# Edits to an Antibody Fv Against CutA

The surface covered by the binder combined helical patches rich in glutamine, two strands bearing aromatic and acidic side chains, and loops containing proline and glycine. It belonged to the cation tolerance protein CutA from Gammaproteobacteria, and the binder was an antibody Fv with one heavy-chain and one light-chain variable domain. Structures and binding outcomes alike were computed with a model, not measured.

Target, CutA: MTKAILILCSCPGQIAAEQLAKTLVDSKYAACVTILPTVTSVYRWNDSIETANESLLLIKTNSKHYQALEDTIKQQHPYAIPEIIALPIEHGLASYLSWIEQCTDL

Starting binder, heavy-chain then light-chain domain: VH: QVQLQESGPGLVAPSQSLSITCTVSGFSLTSYFVNWVRQPPGKGLEWLGMIDHKGFTKYNSALKSRLSISKDNSKSQVFLKMNSLHTDDTARYYCARTEDGKIDYWGQGTTLTVSS VL: DIVLTQSPASLSASVGETVTITCRASGNVFTALAWYQQKQGKSPQLLVYYTSLLADGVPSRFSGSGSGTQYSLKINSLQPDDFGSYYCQHYGSRSSTFGGGTKLEIK

Computed backbone of the complex, before any changes:
């Protein structure tokens, strides 16, 4: 297990995703944020199956910043309950993992 | 054309309950959020709450115990319910759409007067 | 909940002047802040969102700036149509709030 984590976070659209990504990188809570501009979410609401188009952020950071990153997202995220899910990065290119740590060294 | 239209009772006695309906057109409630905002006569804007595209709600913490927001996606309607009305609840009530983090369209508002 | 304090509460200025309205937040809002104009008897209209992005159709003489807890709206070269009230708003996952408003009167 590395100290790096990948965080999934959905946004309602590209503008919200870009603004959040810039905040996280500028604060050094993330090394890099990749934005998938269009994803389809399928969910149940009020006894119906609904769909929505969203943007998805792939956030690469050091696990030590998870709580500060979560708090930052919650302060600006337009959803009432934003998707914030962390996955451990088991393996990665050593130079890339080192770069993540350097970018997030506060 | 994106439109939001509020419909409410106009006049209500103190201690009663308020129900206001926001009927929307030109967009789907499965893709956008709707906010409720009120403005007492001669005063500023007060955010009441919102419902997101997935049906989750958030509320003004000072009013949370009296508020309920719900929606019917198939009827393109959002509902505001407020209990235990006081004369201080007299205001113009707006519904407003959020797109990508911003309120971009407002209804014209409907006036509620709370008076004995 | 975040509290937004706008200043000044009111101001008067002449056509052609430049004015600045400020909005101070009780906590970091991470640039998730918007500005609205409301003319008397009308619904509010969005001017600026995410601190500095202009809404469609808003003249470039309006500009927003700020970070952390301090934000401002600047109106260059005031026009008669700029008379009205201005509100800041923050939005986040738990709640949203409006500032108390600033009434702009043209001398």
């Amino acid at each position: 297990m590395t100290k790096a984590i990948l965080i999934l976070c959905s946004c309602p659209g590209q503008i919200a995703a870009e603004q959040l990504a810039k905040t996280l990188v500028d604060s050094k809570y993330a090394a890099c944020v990749t934005i998938l501009p269009t994803v389809t979410s399928v969910y149940r609401w009020n006894d119906s199956i609904e769909t929505a188009n969203e943007s998805l952020l792939l956030i690469k950071t050091n696990s030590k910043h998870y709580q500060a990153l979560e708090d930052t997202i919650k302060q600006q995220h337009p959803y009432a309950i934003p998707e914030i899910i962390a996955l451990p990065i088991e393996h990665g290119l050593a130079s890339y993992l080192s770069w993540i740590e350097q970018c997030t060294d506060l | 054309q994106v439109q939001l239209q509020e419909s409410g009772p106009g006049l209500v006695a103190p201690s009663q309950s308020l129900s206001i309906t926001c009927t929307v057109s030109g967009f789907s409630l499965t893709s956008y959020f709707v906010n409720w905002v009120r403005q007492p006569p001669g005063k500023g804007l007060e955010w009441l709450g919102m419902i997101d595209h997935k049906g989750f709600t958030k509320y003004n913490s000072a009013l949370k115990s009296r508020l309920s927001i719900s929606k019917d996606n198939s009827k393109s309607q959002v509902f505001l319910k407020m209990n235990s009305l006081h004369t201080d609840d007299t205001a113009r009530y707006y519904c407003a759409r959020t797109e990508d983090g911003k309120i971009d369209y407002w209804g014209q508002g409907t006036t509620l007067t709370v008076s004995s | 909940d975040i509290v937004l304090t706008q200043s000044p509460a009111s101001l008067s200025a002449s056509v052609g002047e430049t004015v600045t309205i400020t909005c101070r937040a009780s906590g970091n809002v991470f640039t998730a802040l918007a500005w609205y104009q409301q003319k008397q008897g009308k619904s509010p209209q969005l001017l600026v969102y995410y601190t500095s992005l202009l809404a469609d159709g808003v003249p470039s003489r309006f500009s927003g700036s700020g970070s952390g807890t301090q934000y401002s709206l600047k109106i260059n070269s005031l026009q008669p149509d700029d008379f009205g009230s201005y509100y800041c708003q923050h939005y986040g996952s738990r709640s949203s709030t409006f500032g108390g408003g600033t009434k702009l009167e043209i001398k």

Residues were numbered sequentially along each chain, not by an antibody scheme. In the starting model, heavy-chain F33 packed on target P78 and Y79, K54 paired its charge with target E54, and D100 hydrogen-bonded to the backbone of the target's G13–A16 loop. Light-chain F30 lay among target T23, T72, Q75 and Q76, while S93 met K74 and H77. Each trial was compared with the reference, the best design reached by that point.

## 1. Light-chain L53W

Against the target, light-chain L53W made for a binder predicted to be worse, so the reference kept L53. This CDR-L2 residue had only skimmed target I15 and Q19. The model could not settle the tryptophan in a reliable position, perhaps because its much larger ring was hard to accommodate at this margin.

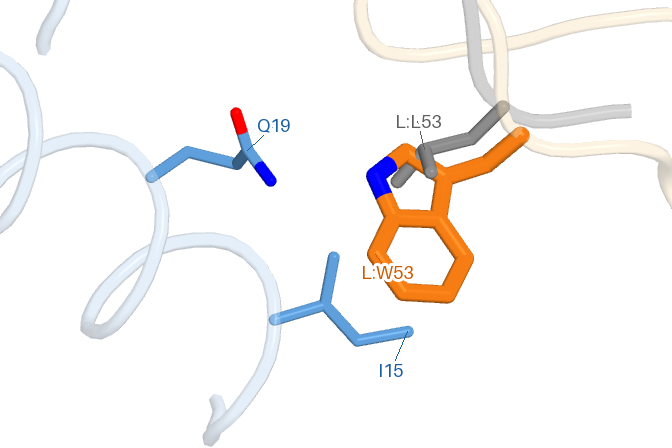
Light-chain L53W near target I15 and Q19, with the old side chain in gray, the new one in orange and target residues in blue. Only one of the repeated predictions is pictured each time, with dashes for its possible hydrogen bonds; the text counts only contacts that most of the models share.

## 2. Light-chain F30Y

The binder was altered by light-chain F30Y in CDR-L1. Its predicted grip on the target was thereby tightened, and Y30 entered the reference. Both side chains packed on target T23, T72, Q75 and Q76. The tyrosine kept the aromatic ring and added a hydroxyl, which probably suited these polar neighbors better, although no new hydrogen bond appeared in the model.

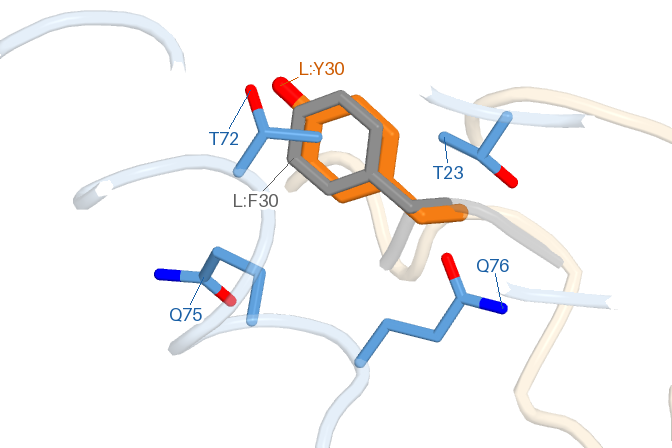
Light-chain F30Y with target T23, T72, Q75 and Q76.

## 3. Heavy-chain D100E with light-chain S93R

Scoring heavy-chain D100E with light-chain S93R suggested far poorer binding to the target, and neither edit was kept. In CDR-H3, the D100 side chain had hydrogen-bonded to the backbone of target G13, I15 and A16. In CDR-L3, S93 had shared backbone hydrogen bonds with target K74 and H77, and its side chain had bonded to the backbone of K74. Neither replacement could be placed reliably. Arginine would have brought positive charge towards the positive K74, a likely handicap, but the pair did not separate the two effects.

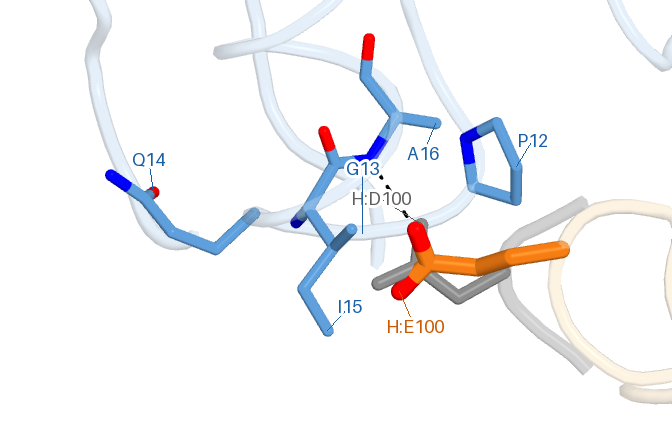
Heavy-chain D100E with target P12, G13, Q14, I15 and A16.

## 4. Heavy-chain T30S

Against the target, heavy-chain T30S made for a binder predicted to be about unchanged, and the reference retained T30. In CDR-H1, T30 had packed on target E50. S30 kept that contact and added a backbone hydrogen bond to Y43 and a side-chain hydrogen bond to the backbone of T51. Heavy-chain H53 also came to pack on Y43. The contacts did not explain why these additions brought no predicted gain.

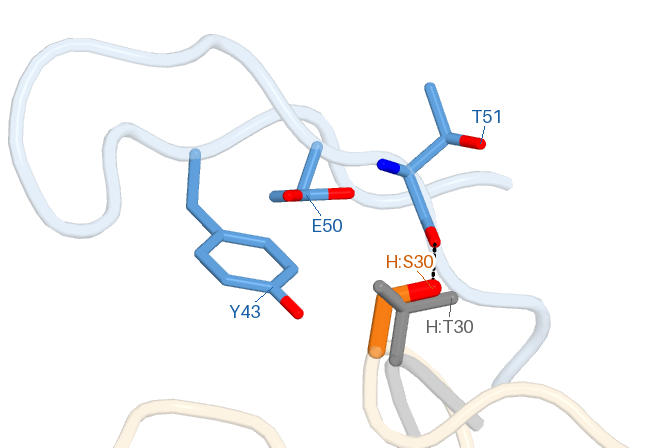
Heavy-chain T30S with target Y43, E50 and T51.

## 5. Heavy-chain F33A with heavy-chain F56N

The binder was altered by heavy-chain F33A and F56N. Its predicted grip on the target was thereby kept about as it was, and both phenylalanines stayed in the reference. A33 lost the packing of F33 on target P78 and Y79, whereas N56 still packed on I81, as F56 had. Elsewhere, heavy-chain H53 gained packing on Y43, and the light-chain H90 side chain gained a hydrogen bond to the backbone of Q75. The S93 side chain lost its bond to the backbone of K74. These gains may have offset the losses.

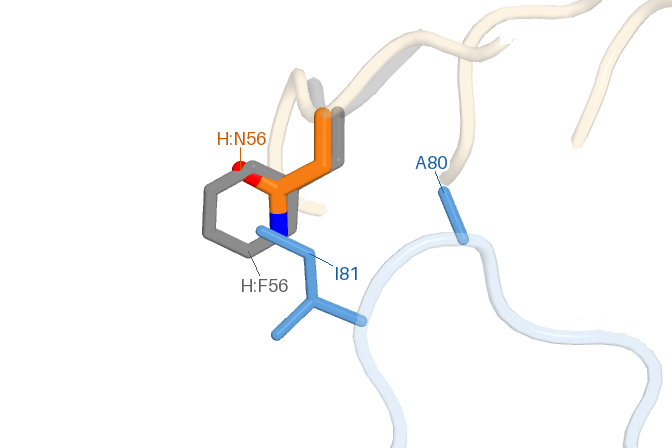
Heavy-chain F56N with target A80 and I81.

## 6. Light-chain T31I with light-chain G92Y

Scoring light-chain T31I with G92Y suggested poorer binding to the target, and the reference was left as it stood. T31, in CDR-L1, had lain at the edge of contact with target Q19 and Q76. G92, in CDR-L3, had lightly touched K74, Q75, Q76 and H77. Neither new side chain found a dependable position. Both edits added bulk, and isoleucine also gave up a hydroxyl near the glutamines, which may have counted against the pair. The separate contributions remained unknown.

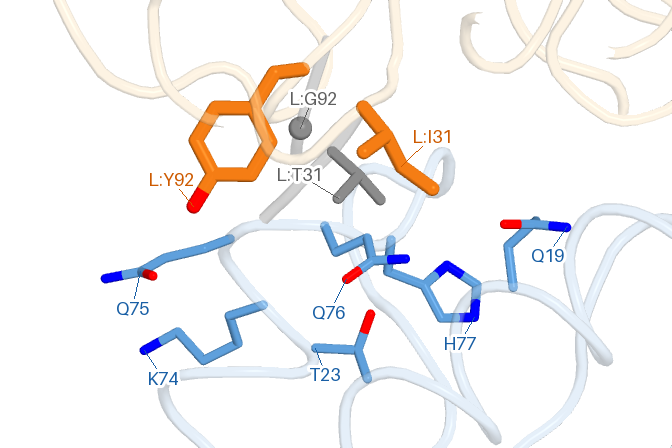
Light-chain T31I and G92Y with target Q19, T23, K74, Q75, Q76 and H77.

## 7. Heavy-chain F33Y with light-chain R94K

Against the target, heavy-chain F33Y with light-chain R94K made for a binder predicted to be about unchanged, so neither edit was carried forward. Y33 packed on target P78 and Y79 just as F33 had. In CDR-L3, K94 left a positive charge near the positive K74, as R94 had done. Heavy-chain D100 gained packing on A16. The similar outcome was consistent with the preserved aromatic contact and preserved charge.

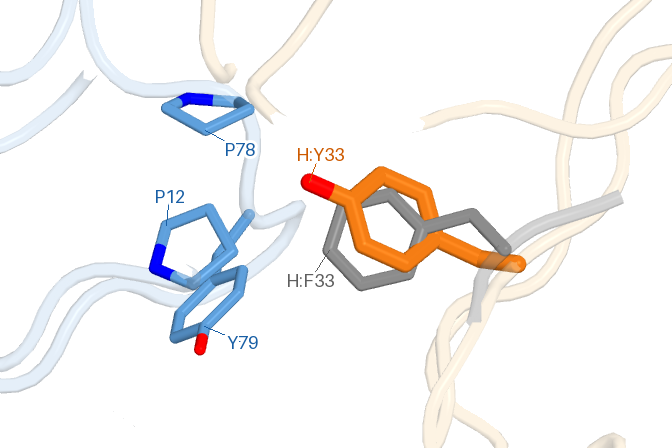
Heavy-chain F33Y with target P12, P78 and Y79.

## 8. Heavy-chain H53L with light-chain Y91F

The binder was altered by heavy-chain H53L and light-chain Y91F. Its predicted grip on the target was thereby tightened, and both edits joined the reference. In CDR-H2, L53 preserved the backbone hydrogen bond to target Y43 and the packing on Y79. In CDR-L3, Y91 had only grazed Q75 and Q76, whereas F91 packed on Q76 and P78. The D100 side chain also gained a hydrogen bond to the backbone of Q14. Greater hydrophobic character at both positions probably suited the neighboring Y79 and P78, though the credit could not be divided.

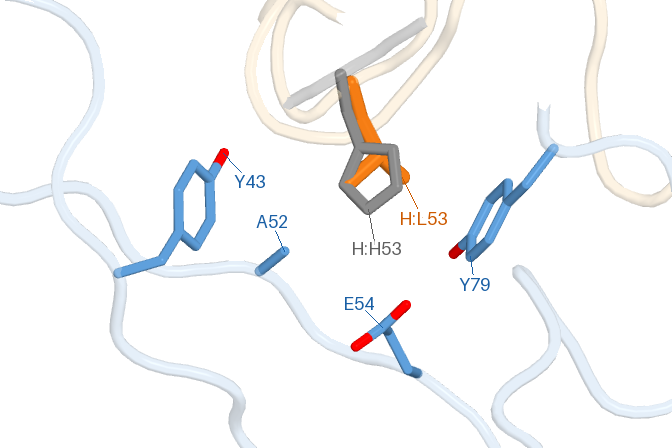
Heavy-chain H53L with target Y43, A52, E54 and Y79.

## 9. Heavy-chain K54L with light-chain Y30F

Scoring heavy-chain K54L with light-chain Y30F suggested far poorer binding to the target, and the reference kept K54 and Y30. K54, in CDR-H2, had packed on target Y43 and formed a salt bridge with E54. Y30 had packed on T23, T72, Q75 and Q76. The model gave neither replacement a reliable placement. Uncharged leucine could not replace the salt bridge, a likely part of the loss, but the contribution of Y30F was not isolated.

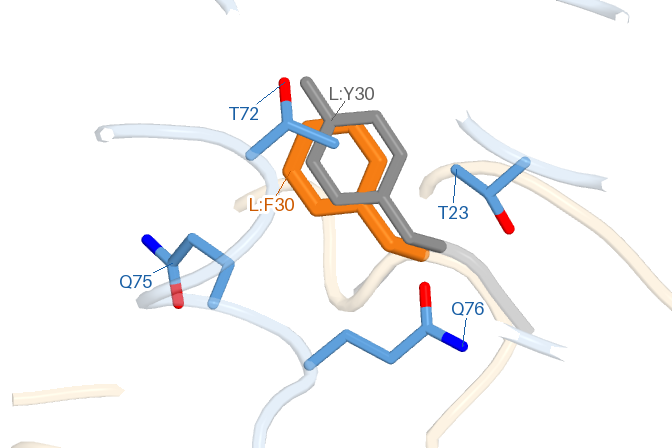
Light-chain Y30F with target T23, T72, Q75 and Q76.

## 10. Heavy-chain T30S with heavy-chain E99D

Against the target, heavy-chain T30S with E99D made for a binder predicted to be about unchanged, and the reference did not move. T30 had only brushed target Y43, E50, T51 and A52. S30 formed a backbone hydrogen bond to Y43 and packed on E50. In CDR-H3, neither E99 nor D99 held a lasting target contact, and both carried negative charge. The light-chain S93 side chain gained a hydrogen bond to the backbone of H77. As in trial 4, the contacts added around S30 did not translate into a predicted improvement.

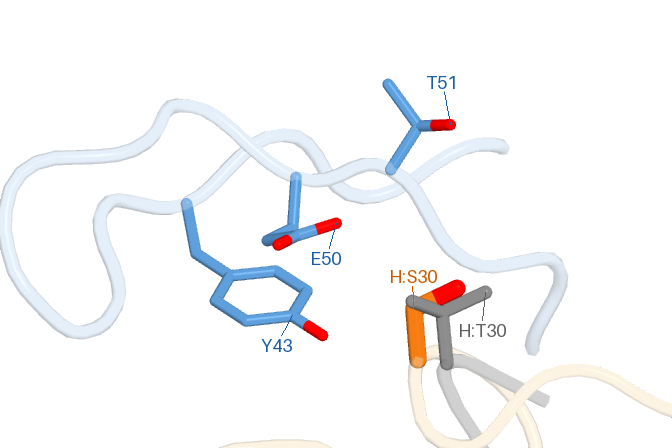
Heavy-chain T30S, here paired with E99D, with target Y43, E50 and T51.

## 11. Heavy-chain K54Y with light-chain S93I

The binder was altered by heavy-chain K54Y and light-chain S93I. Its predicted grip on the target was thereby greatly loosened, and neither edit was retained. K54 had packed on target Y43 and paired with E54, while S93 had bonded to K74 and H77 and packed on K74 and P82. Neither new side chain was placed reliably. Tyrosine lacked lysine's positive charge, and isoleucine lacked serine's hydroxyl, so both edits removed chemistry used in the reference. Their shares of the loss could not be separated.

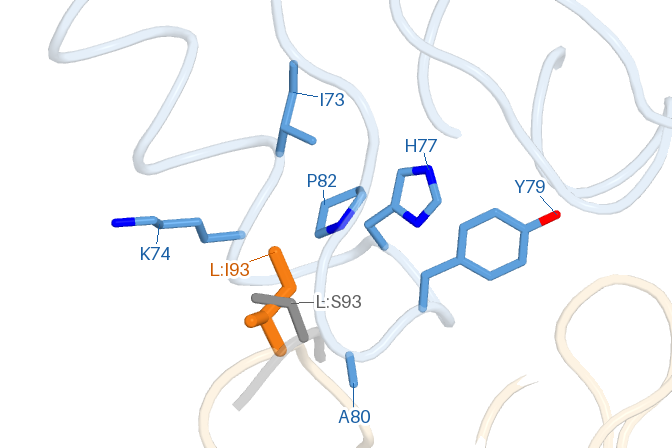
Light-chain S93I with target I73, K74, H77, Y79, A80 and P82.

## 12. Heavy-chain D100E with light-chain T51V

Scoring heavy-chain D100E with light-chain T51V suggested better binding to the target, and both edits entered the reference. E100 packed on target P12, G13, I15 and A16, and its side chain kept hydrogen bonds to the backbone of I15 and A16 while losing those to G13 and Q14. In CDR-L2, neither T51 nor V51 held a steady target contact. Elsewhere in the light chain, N28 gained a backbone hydrogen bond to Q75, and T31 gained hydrogen bonds to Q19 and Q76, while Y30 lost packing on Q76. The longer acid may have covered the loop more fully, although T51V was not tested alone. Since D100E also featured in trial 3, S93R became the likelier source of that loss, with the caution that the reference had since changed.

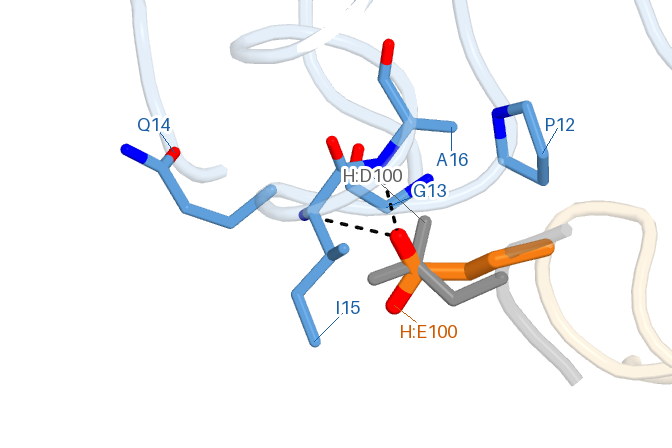
Heavy-chain D100E, here paired with light-chain T51V, with target P12, G13, Q14, I15 and A16.

## 13. Light-chain V29I

Against the target, light-chain V29I made for a binder predicted to be worse, and V29 stayed in the reference. V29, in CDR-L1, had no steady target contact, and I29 only skimmed Q75 and Q76. Nearby, Y30 regained packing on Q76, but T31 lost its hydrogen bonds to Q19 and Q76, and F91 lost its packing on Q76. The slightly larger side chain may have disturbed these neighbors.

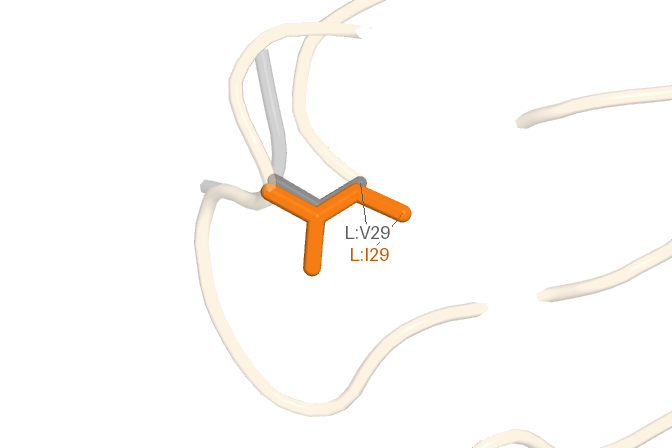
Light-chain V29I, with no target residue close enough to be drawn.

## 14. Heavy-chain T30S with heavy-chain F33L

The binder was altered by heavy-chain T30S and F33L. Its predicted grip on the target was thereby tightened, and both edits joined the reference. S30 formed a backbone hydrogen bond to target Y43, packed on E50 and used its side chain to bond to the backbone of T51. L33 retained the packing on P78 and Y79. Heavy-chain M50 gained packing on A80, and light-chain Y30 on Q76, while the salt bridge between K54 and target E54 disappeared. T30S had been about neutral in trials 4 and 10, so F33L or the combination may have mattered more, but F33L was not isolated.

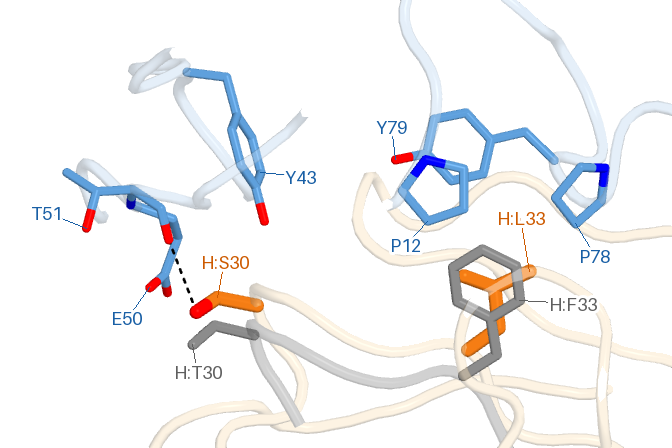
Heavy-chain T30S and F33L with target P12, Y43, E50, T51, P78 and Y79.

## 15. Heavy-chain D52E with light-chain S93A

Scoring heavy-chain D52E with light-chain S93A suggested far poorer binding to the target, and the reference kept D52 and S93. The D52 side chain, in CDR-H2, had hydrogen-bonded to the backbone of target A80; E52 packed on Y79 instead. A93 preserved the backbone hydrogen bonds with K74 and H77 but lost the side-chain bond to the backbone of K74. Heavy-chain L53 gained packing on Y43. S30 lost its side-chain bond to T51, L33 its packing on P78, and light-chain T31 its bond to Q19. The lost polar contacts probably contributed, without showing which edit mattered more.

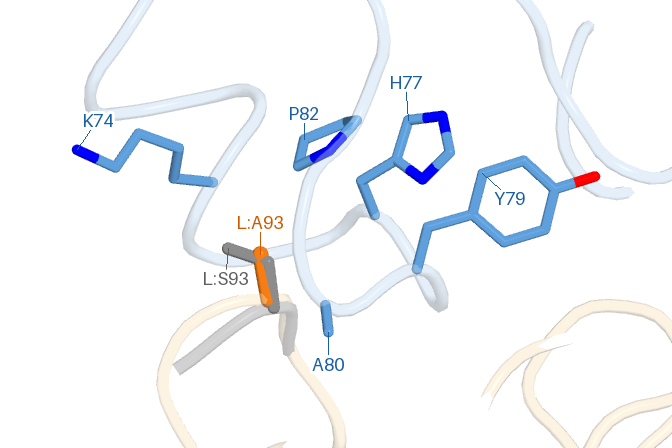
Light-chain S93A with target K74, H77, Y79, A80 and P82.

## 16. Heavy-chain F56H with heavy-chain K102Y

Against the target, heavy-chain F56H with K102Y made for a binder predicted to be about unchanged, and neither edit was adopted. H56 packed on target I81, as F56 had, and position 102 lacked a steady contact before and after. K54 regained its salt bridge with E54, but S30 lost its side-chain bond to T51, and light-chain Y30 and F91 lost packing on Q76. These changes may have balanced.

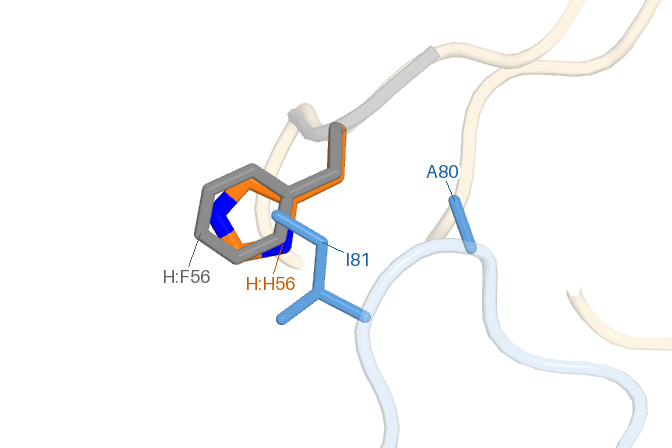
Heavy-chain F56H, here paired with K102Y, with target A80 and I81.

## 17. Heavy-chain F56H with heavy-chain I103L

The binder was altered by heavy-chain F56H and I103L. Its predicted grip on the target was thereby loosened, and the reference again stayed as it was. H56 still packed on target I81, and neither I103 nor L103 made a steady contact. L53 gained packing on Y43, K54 a salt bridge with E54, and E100 packing on A16. Against these, N73 lost a hydrogen bond to E50, and light-chain Y30 lost packing on Q76. The contacts did not clearly explain the decline. Because F56H had been about neutral beside K102Y, I103L was the likelier cause.

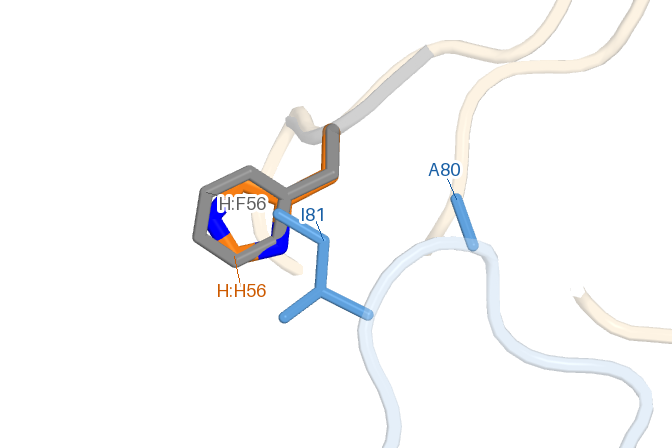
Heavy-chain F56H, here paired with I103L, with target A80 and I81.

## The final design

The best design was the reference established in trial 14. It carried heavy-chain T30S, F33L, H53L and D100E, with light-chain F30Y, T51V and Y91F, and was predicted to bind far better than the start.

Final binder, heavy-chain then light-chain domain: VH: QVQLQESGPGLVAPSQSLSITCTVSGFSLSSYLVNWVRQPPGKGLEWLGMIDLKGFTKYNSALKSRLSISKDNSKSQVFLKMNSLHTDDTARYYCARTEEGKIDYWGQGTTLTVSS VL: DIVLTQSPASLSASVGETVTITCRASGNVYTALAWYQQKQGKSPQLLVYYVSLLADGVPSRFSGSGSGTQYSLKINSLQPDDFGSYYCQHFGSRSSTFGGGTKLEIK

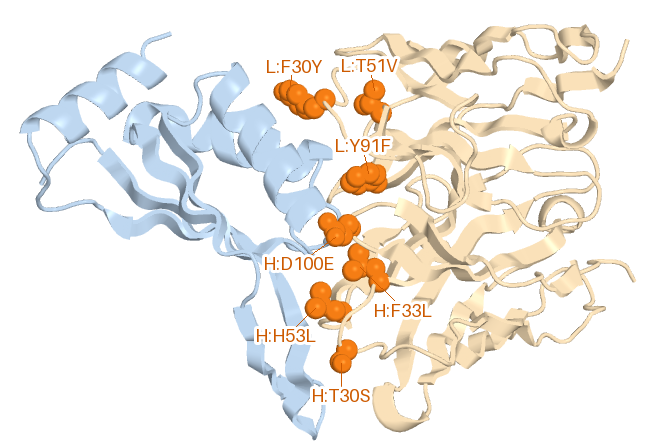
The whole final complex, with the target in pale blue, the binder in pale orange and side chains that differ from the start as orange spheres.

## What this target wanted from a binder

The predictions favored a small, polar side chain at light-chain 93, beside target K74 and H77. Arginine, isoleucine and alanine all appeared in pairs with large predicted losses, though none was tested alone. At heavy-chain 100, an acid suited the backbone of the G13–A16 loop, with glutamate favored in the final context. Aspartate at heavy-chain 52 was worth keeping for its bond to A80, again with the doubt of a paired trial.

Lysine remained the safer choice at heavy-chain 54, near Y43 and E54. Leucine and tyrosine there both accompanied large losses, yet the modelled salt bridge was not essential, since it was absent from the best design. At light-chain 30, tyrosine was favored over phenylalanine among T23, T72, Q75 and Q76.

Hydrophobic side chains were favored at heavy-chain 53 and light-chain 91, against Y79 and P78 respectively. Heavy-chain 33 tolerated several residues, with leucine in the best design, and heavy-chain 56 accepted phenylalanine, asparagine or histidine over I81 without a clear benefit. The predictions advised against tryptophan at light-chain 53 and isoleucine at light-chain 29. They also gave reason for caution with added bulk at light-chain 31 and 92, and with leucine at heavy-chain 103.